User: The target is the PLAT domain-containing protein from Agrocybe pediades: MNKRALSSTTFPKNTITLGLTIRYPANDSDPDNYHWLIWIVSEDGVNGTCAHATNQTGAFQFEKKVESAGTSRNNLSALIQIGSLGKYSVDDVVPILEKIPMESPAGSEDENIKFSCRIWIREAARVLNKAGIITCSDVNALEKECEGYADANREATELGKGKPLFVVSKFSE

The starting minibinder is: MKVKKTSNPQDFVNEIKLVFWENPDKPVEEIKKFLKEAVLEYFKDEKDRKFLFDVIDRLADLVERAR

In silico complex, binder last:
């Protein structure tokens, strides 16, 4: 249950965003400071379709669910807009994401990096770009940009204060 | 003070944060002691205990600086 007081938060409708929620690394093989997810913000600006690779119940699996984009996760530091739905619907986008294997993508620069939600997100950006749903030619720049925004709001988020940042990416549209 | 048990230590991090957030008027050292005792009760694996103790210490330092 989200205890953060964010009930009045709205976001630009019909946007494709990356959400970064705070993690604490447990060891060197689990180094990420954020859990990464996609939020497709609905027409109402409040609810969204969350899509991500999660290992909360064991092995990594794709999870999709509808929830409040800014208020359902009290550890959400930032939402970064990477595109707009335009002529596409959630039902056009989700199947594309669901087909991404739960493994580091062969033939990519990530092939020899241990799979994680972050590696899944990097492949998701590549796949959405290839499909023409977003335009993102530099996944590394996008990743660094997103971490920078989430880092800027991390302390307030850890204290249960303020709101998730919402920003428009410079490296994806 | 109370804290919900979880089977996964990563899920327990959320419960740790809630205790700090819900007890702004309690001394930070009192919260730390309570949480570490709960960790020892709920988790038996030494790596999990160390991870959670480190998180508790980190969040306690953050909360103390913010007060």
């Amino acid at each position: 249950m989200n205890k953060r007081a964010l009930s009045s938060t709205t976001f630009p409708k019909n946007t494709i965003t990356l959400g970064l929620t705070i993690r604490y690394p447990a060891n060197d093989s689990d180094p990420d400071n954020y859990h990464w997810l996609i939020w497709i913000v609905s027409e109402d600006g409040v609810n969204g379709t969350c899509a991500h690779a999660t290992n909360q119940t064991g092995a990594f699996q794709f999870e999709k669910k509808v929830e409040s984009a800014g208020t359902s996760r009290n550890n959400l530091s930032a939402l970064i807009q990477i595109g707009s739905l335009g002529k596409y619907s959630v039902d056009d986008v989700v199947p594309i994401l669901e087909k991404i294997p739960m493994e580091s993508p062969a033939g990519s620069e990530d092939e020899n990096i241990k799979f994680s939600c972050r590696i899944w997100i990097r492949e998701a950006a590549r796949v959405l770009n290839k499909a023409g749903i977003i335009t993102c030619s530099d996944v590394n720049a996008l990743e660094k940009e997103c971490e920078g925004y989430a880092d800027a709001n991390r302390e307030a988020t850890e204290l249960g204060k303020g709101k998730p940042l919402f920003v428009v990416s410079k490296f994806s549209e | 003070m109370k804290v919900k048990k979880t089977s996964n230590p990563q899920d327990f991090v959320n419960e740790i944060k809630l205790v700090f957030w819900e007890n702004p008027d309690k001394p930070v050292e009192e919260i730390k002691k309570f949480l570490k005792e709960a960790v020892l009760e709920y988790f038996k694996d030494e790596k999990d205990r160390k991870f959670l103790f480190d998180v508790i210490d980190r969040l306690a330092d953050l909360v103390e600086r913010a007060r």

Model: Every structure and effect on binding described here is computed, not measured.

User: How does Arg58Ile+Leu62Phe fare?

Model: In the binder's third helix, Arg58 rests on target Tyr24 and forms a salt bridge with Glu158, near the like-charged Arg154. Leu62 lies against target Glu155, Glu158 and Leu159. The design scores far below the start, with no reliable pose. Losing the charge pair or crowding position 62 could be responsible.

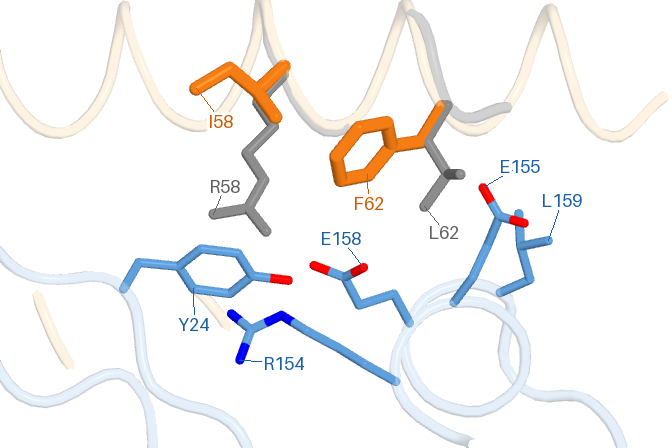
Arg58Ile+Leu62Phe is overlaid on the earlier pose, with old side chains gray, new ones orange, and target Tyr24, Arg154, Glu155, Glu158 and Leu159 blue. These views use one predicted model apiece and draw its polar contacts as dashes; a bond that most other predictions lack is treated as absent in the text.

User: What about Phe51Glu+Leu62Tyr?

Model: Phe51 covers target loop residues Tyr24, Pro25 and Ala26, while Leu62 meets the target's Glu155–Leu159 helix. This scores far below the start, which remains the current lead. The binder sits differently, and neither new residue keeps a stable contact. Glutamate probably suits that largely nonpolar loop poorly.

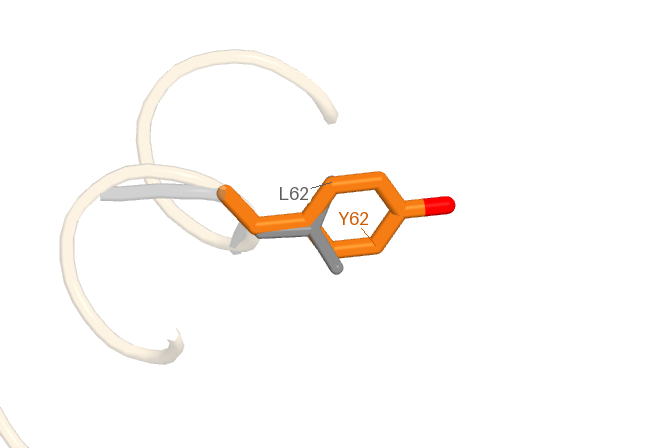
Leu62Tyr is shown with the old binder overlaid on the new pose.

User: And Val55Phe+Leu62Val?

Model: Val55 touches target Tyr24, and Leu62 the target helix. The pair scores far below the current lead and cannot be placed confidently. Phenylalanine may crowd Tyr24 while valine leaves a gap.

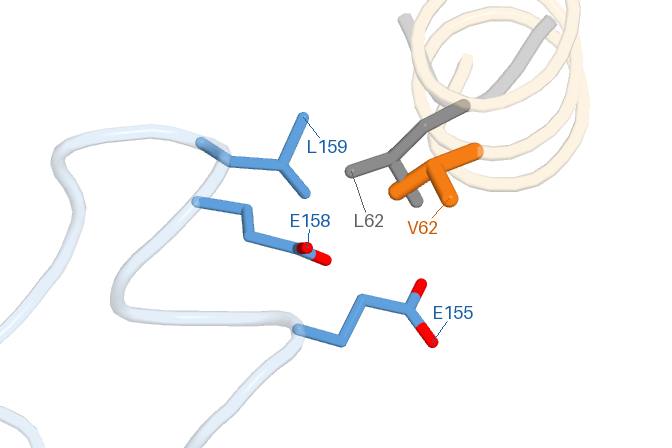
Leu62Val appears beside target Glu155, Glu158 and Leu159.

User: What does Leu18Ala+Leu62Val do?

Model: Leu18, in the binder's first helix, grazes target Lys3 and Asn74; Leu62 leans on the target helix. The result scores far below the current lead, and its pose is uncertain. Shrinking both leucines plausibly removes too much hydrophobic packing.

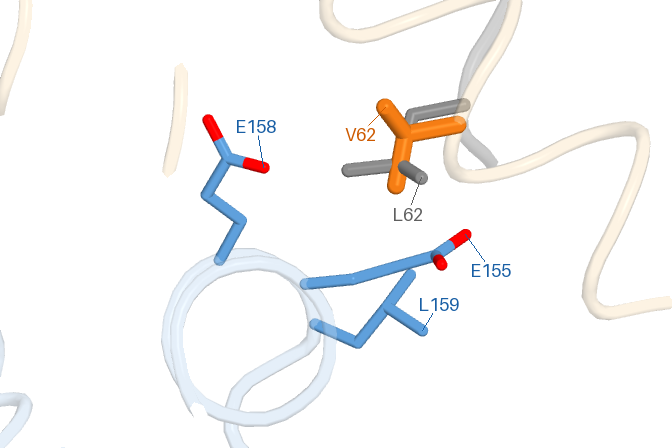
Leu62Val faces target Glu155, Glu158 and Leu159.

User: How about Trp21Arg+Ala38Val?

Model: Trp21 nestles against target Asn74, Glu158, Leu159 and Gly160, hydrogen-bonding to the Glu158 backbone. Ala38, in the binder's second helix, has no lasting target contact. This design scores far below the current lead, without a dependable pose. Arginine can donate hydrogen bonds but likely cannot replace the broad indole ring.

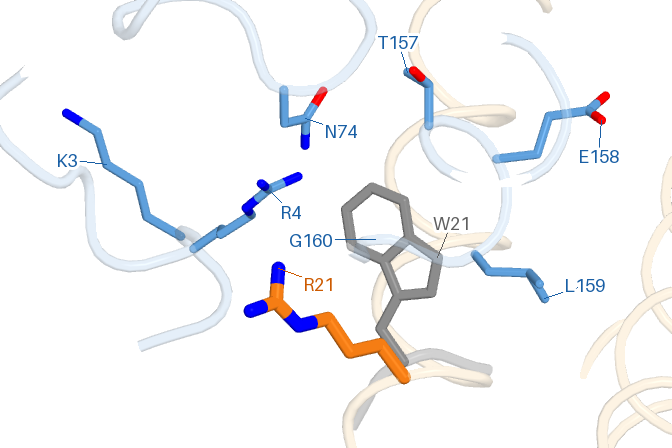
Trp21Arg is drawn with target Asn74, Glu158, Leu159 and Gly160.

User: And Asp11Glu+Arg58Leu?

Model: Asp11 hydrogen-bonds to target Gln56, and Arg58 spans target Tyr24 and Glu158. Together the mutations score far below the current lead, and no convincing pose emerges. Leucine, like isoleucine, offers Glu158 no polar partner, which may contribute.

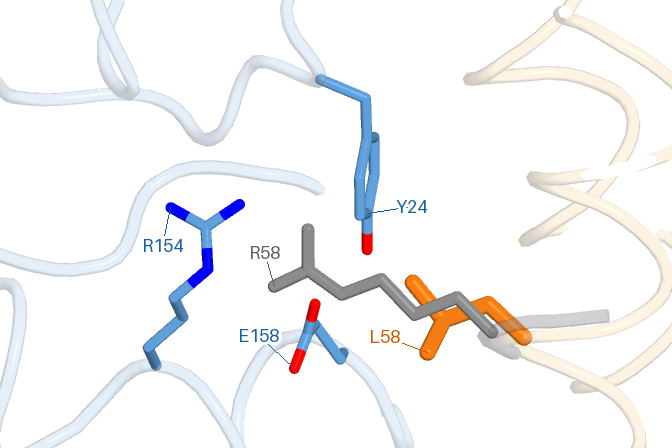
Arg58Leu appears with target Tyr24, Arg154 and Glu158.

User: What happens with Glu22Arg+Leu62Val?

Model: Glu22 brushes target Lys3, and Leu62 sits on the target helix. The design scores below the current lead. Arg22 finds no steady partner, while Val62 keeps target Glu155 and Leu159 but misses Glu158. Valine's shorter reach may outweigh new packing by Trp21 on target Asn2 and by Leu59 on target Tyr24 and Glu158.

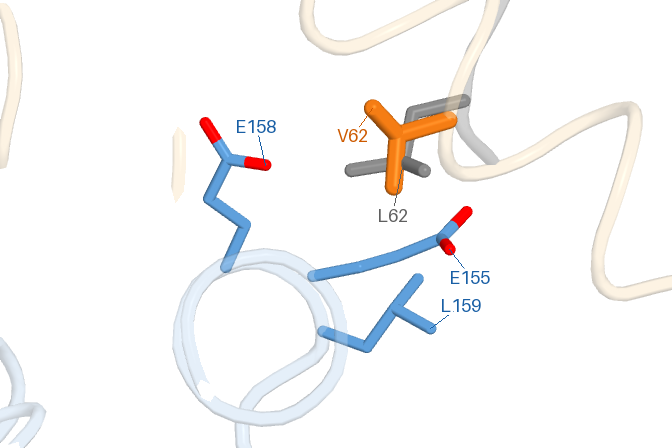
Leu62Val is shown against target Glu155, Glu158 and Leu159.

User: And Val13Met+Trp21Ile?

Model: Val13 contacts target Tyr24, and Trp21 bridges target Asn74 and Glu158–Gly160. This one scores below the current lead. Met13 retains its neighbour, but Ile21 reaches only target Leu159 and Gly160. Binder Lys17 gains contacts with target Asn74 and Glu158, apparently too little to offset the missing ring and its hydrogen bond.

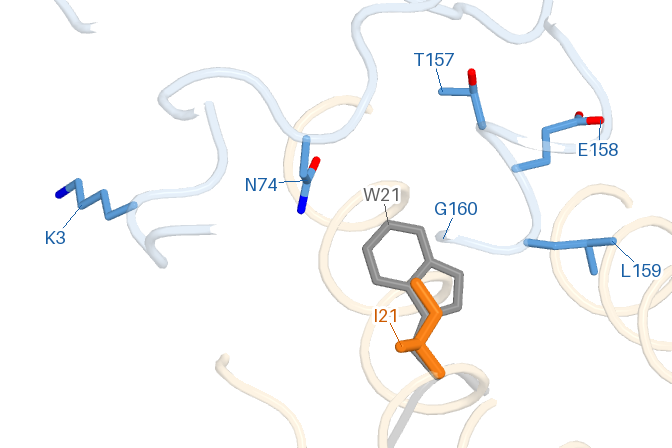
Trp21Ile appears among target Asn74, Glu158, Leu159 and Gly160.

User: How does Glu22Met+Leu59His do?

Model: Glu22 skims target Lys3, and Leu59 lightly touches target Tyr24 and Glu158. The combination scores far below the current lead. Met22 has no stable contact, and His59 presses on target Glu158. Trp21 loses its packing there, though it gains target Asn2 and a bond to the Leu159 backbone. Polar histidine may disturb this closely packed spot.

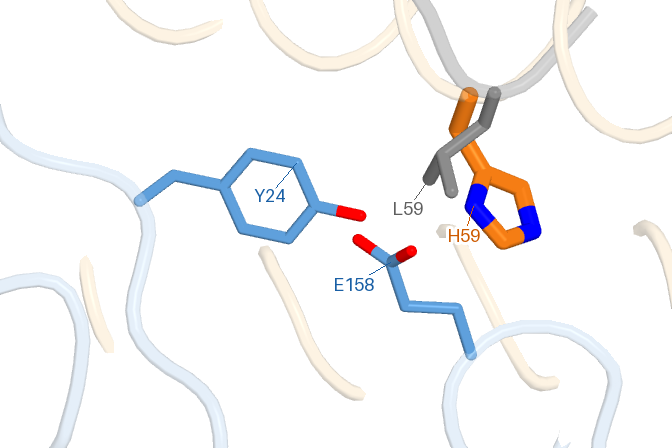
Leu59His is drawn with target Tyr24 and Glu158.

User: What about Asn14His+Phe51Trp?

Model: Asn14 just reaches target Asn75, and Phe51 covers the target's Tyr24–Ala26 loop. The design scores about level with the current lead and is not kept. His14 meets target Asn74, which Trp21 leaves while gaining a bond to the Leu159 backbone. Trp51 rests on target Tyr24 and Ala26 and hydrogen-bonds to the Pro25 backbone. Gains and losses may cancel.

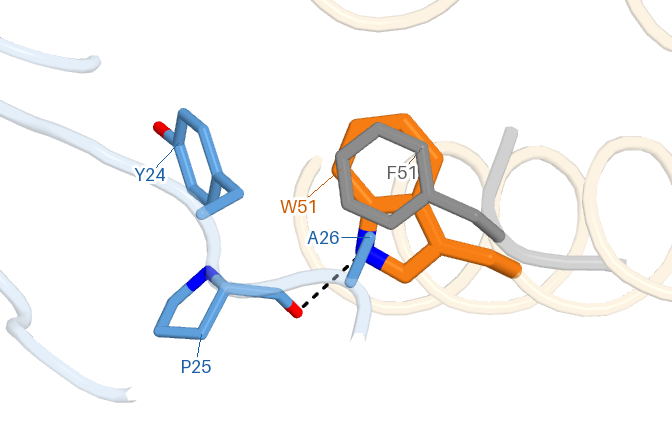
Phe51Trp appears beside target Tyr24, Pro25 and Ala26.

User: And Asn14Tyr+Arg65Ala?

Model: Asn14 grazes target Asn75, while Arg65 forms a salt bridge with target Glu155. This scores far below the current lead. Tyr14 packs against and hydrogen-bonds to target Asn74, but Ala65 holds nothing. The lost bridge may matter, although the tyrosine's effect cannot be separated.

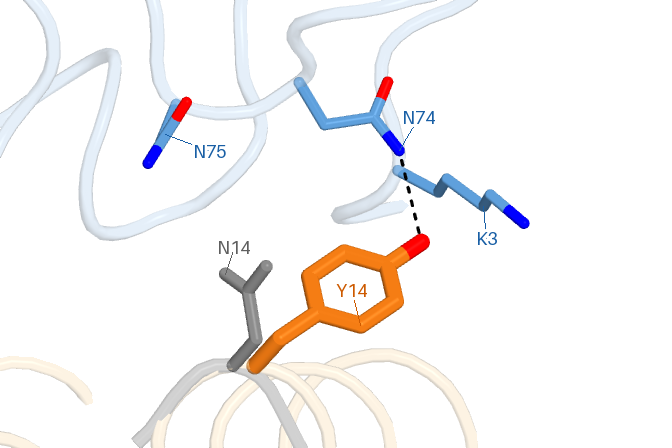
Asn14Tyr is shown with target Lys3, Asn74 and Asn75.

User: What does Phe51Glu+Arg65Phe give?

Model: Phe51 lies on the target's Tyr24 loop, and Arg65 pairs with target Glu155. The design scores far below the current lead, with no trustworthy pose. Charge at position 51 is again a suspect, alongside removal of the salt bridge.

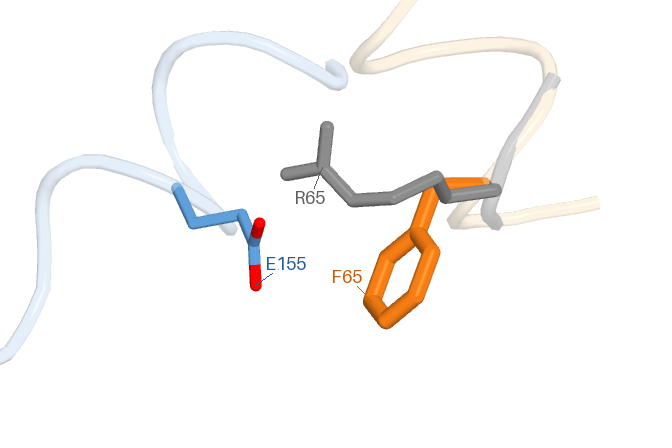
Arg65Phe is overlaid on the earlier pose beside target Glu155.

User: How about Lys17Arg+Val55Ile?

Model: Lys17 only brushes target Tyr24, Asn75 and Glu158, and Val55 rests on Tyr24. This scores above the current lead and replaces it. Arg17 packs against target Ile22 and Asn75 and hydrogen-bonds to Asn74 and the backbones of Asn74, Thr157 and Glu158. Ile55 stays on target Tyr24, Trp21 gains a bond to the target Leu159 backbone, and Arg65 loses its salt bridge. Arginine's branched, donor-rich tip plausibly helps, though isoleucine may share the credit.

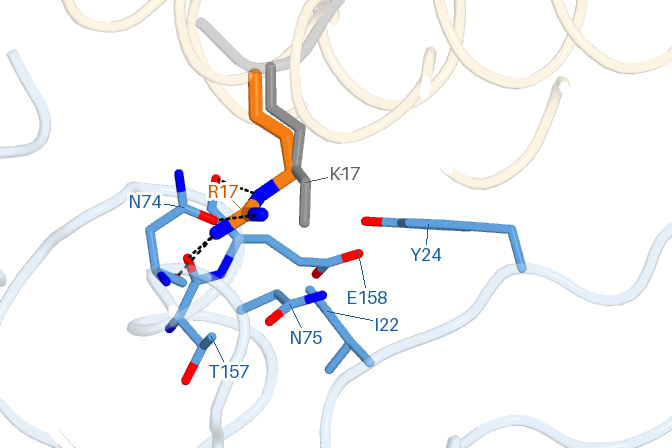
Lys17Arg appears among target Ile22, Tyr24, Asn74, Asn75, Thr157 and Glu158.

User: And Asp11Glu+Phe51Ile?

Model: Asp11 bonds to target Gln56, and Phe51 now touches target Tyr24 and Ala26. The pair scores below the current lead. Glu11 scarcely reaches Gln56, and Ile51 keeps only Ala26. Glutamate's extra length or isoleucine's branching near the backbone may fit poorly.

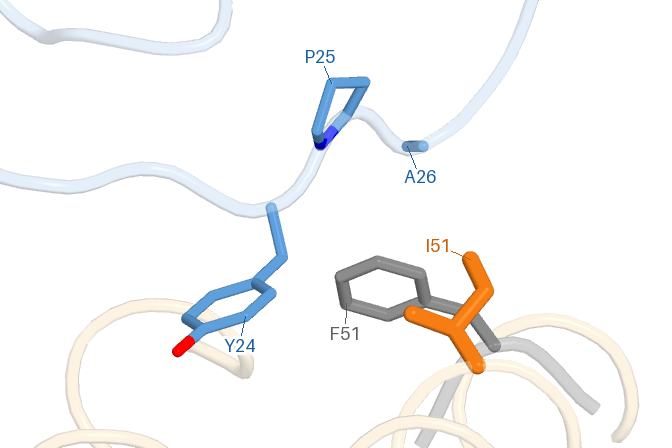
Phe51Ile is drawn with target Tyr24, Pro25 and Ala26.

User: What about Asn14Glu+Trp21Arg?

Model: Asn14 lies against target Asn75, while Trp21 spans target Asn74 and Glu158–Gly160, bonding to backbone. The result scores below the current lead. Glu14 keeps Asn75, but Arg21 merely grazes Asn74. Losing the indole is the likely cost, despite new Arg17 packing on target Glu158.

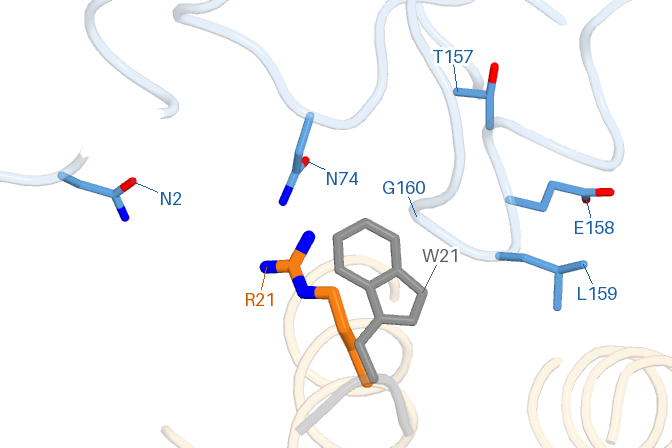
Trp21Arg appears with target Asn74, Glu158, Leu159 and Gly160.

User: And Gln10Leu+Leu62Glu?

Model: Gln10 hydrogen-bonds to the target Tyr24 backbone, and Leu62 meets the target helix. This design scores far below the current lead and has no reliable placement. Leucine's side chain cannot make that bond, and target Glu155 and Glu158 probably repel Glu62.

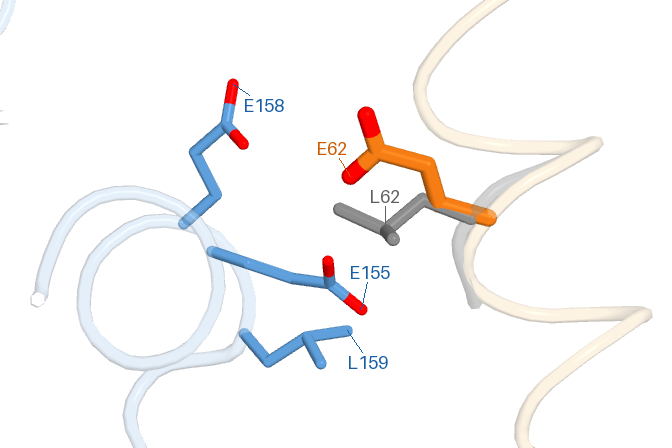
Leu62Glu is overlaid on the earlier pose near target Glu155, Glu158 and Leu159.

User: How does Val13Ala+Phe51Leu fare?

Model: Both old residues touch target Tyr24, and Phe51 also meets Ala26. The design scores far above the current lead and takes its place. Ala13 retains Tyr24, and Leu51 only Ala26. Arg17 trades its bonds to target Asn74 and Thr157 for one to Tyr24, and both Arg17 and Leu59 settle against target Glu158. Smaller side chains may permit closer seating, but the contacts do not fully explain so large a gain.

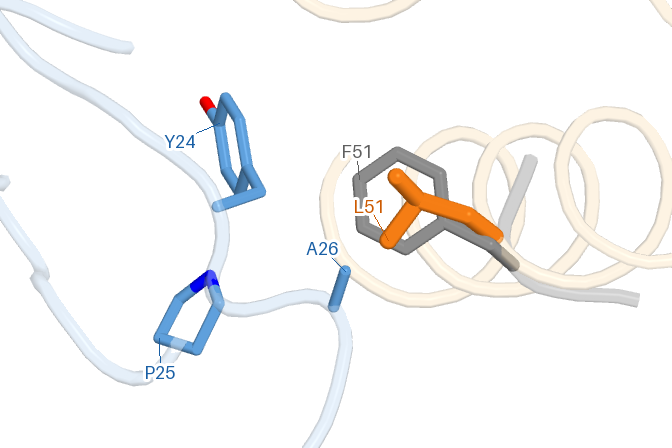
Phe51Leu appears beside target Tyr24, Pro25 and Ala26.

User: What about Asp11Ser+Arg58Tyr?

Model: Asp11 bonds to target Gln56, while Arg58 now only skims target Tyr24. This scores above the current lead and is kept. Ser11 hardly reaches Gln56, but Tyr58 lies against target Tyr24 and Glu158 and hydrogen-bonds to the latter. Tyrosine probably supplies both packing and the donor that isoleucine and leucine lack, though serine may contribute.

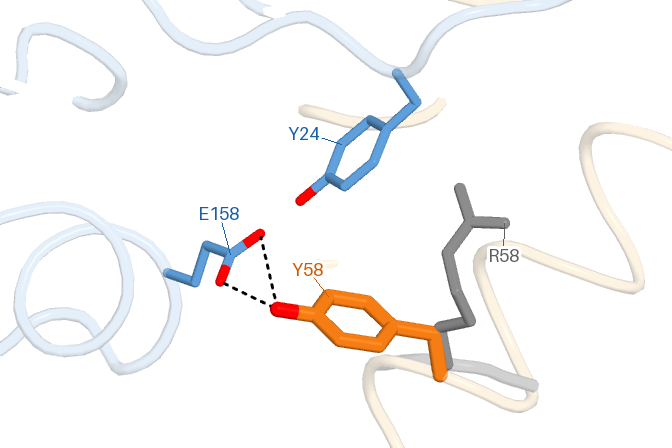
Arg58Tyr is shown with target Tyr24 and Glu158.

User: Which design is best overall?

Model: The one carrying Asp11Ser+Val13Ala+Lys17Arg+Phe51Leu+Val55Ile+Arg58Tyr, which scores far above the start and has a confidently predicted interface: MKVKKTSNPQSFANEIRLVFWENPDKPVEEIKKFLKEAVLEYFKDEKDRKLLFDIIDYLADLVERAR

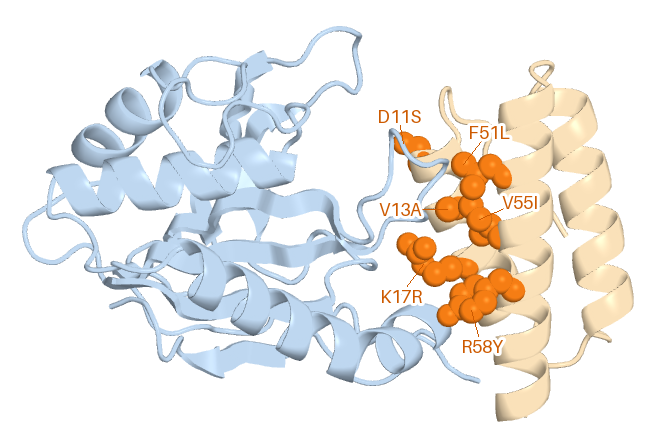
The final complex shows the target in pale blue, the binder in pale orange and the mutated side chains as orange spheres.

User: What does this target want from a binder?

Model: The predictions favor gripping both the target's Tyr24 loop and its Glu155–Gly160 stretch. At the loop, they favor binder Gln10 bonding to backbone, a small Ala13, and aliphatic Leu51 and Ile55. Along the other stretch, they favor the Trp21 indole and nonpolar Leu59, Leu62 and Ala66. Binder Arg17 and Tyr58, large side chains that donate hydrogen bonds, link target Tyr24 with Glu158, while Asn14 bonds to target Asn75.

Because the mutations come in pairs, individual preferences are inferences. With that caveat, the predictions argue against replacing Trp21 or Leu62, and against glutamate at 51, phenylalanine at 55, a purely aliphatic residue at 58 or histidine at 59.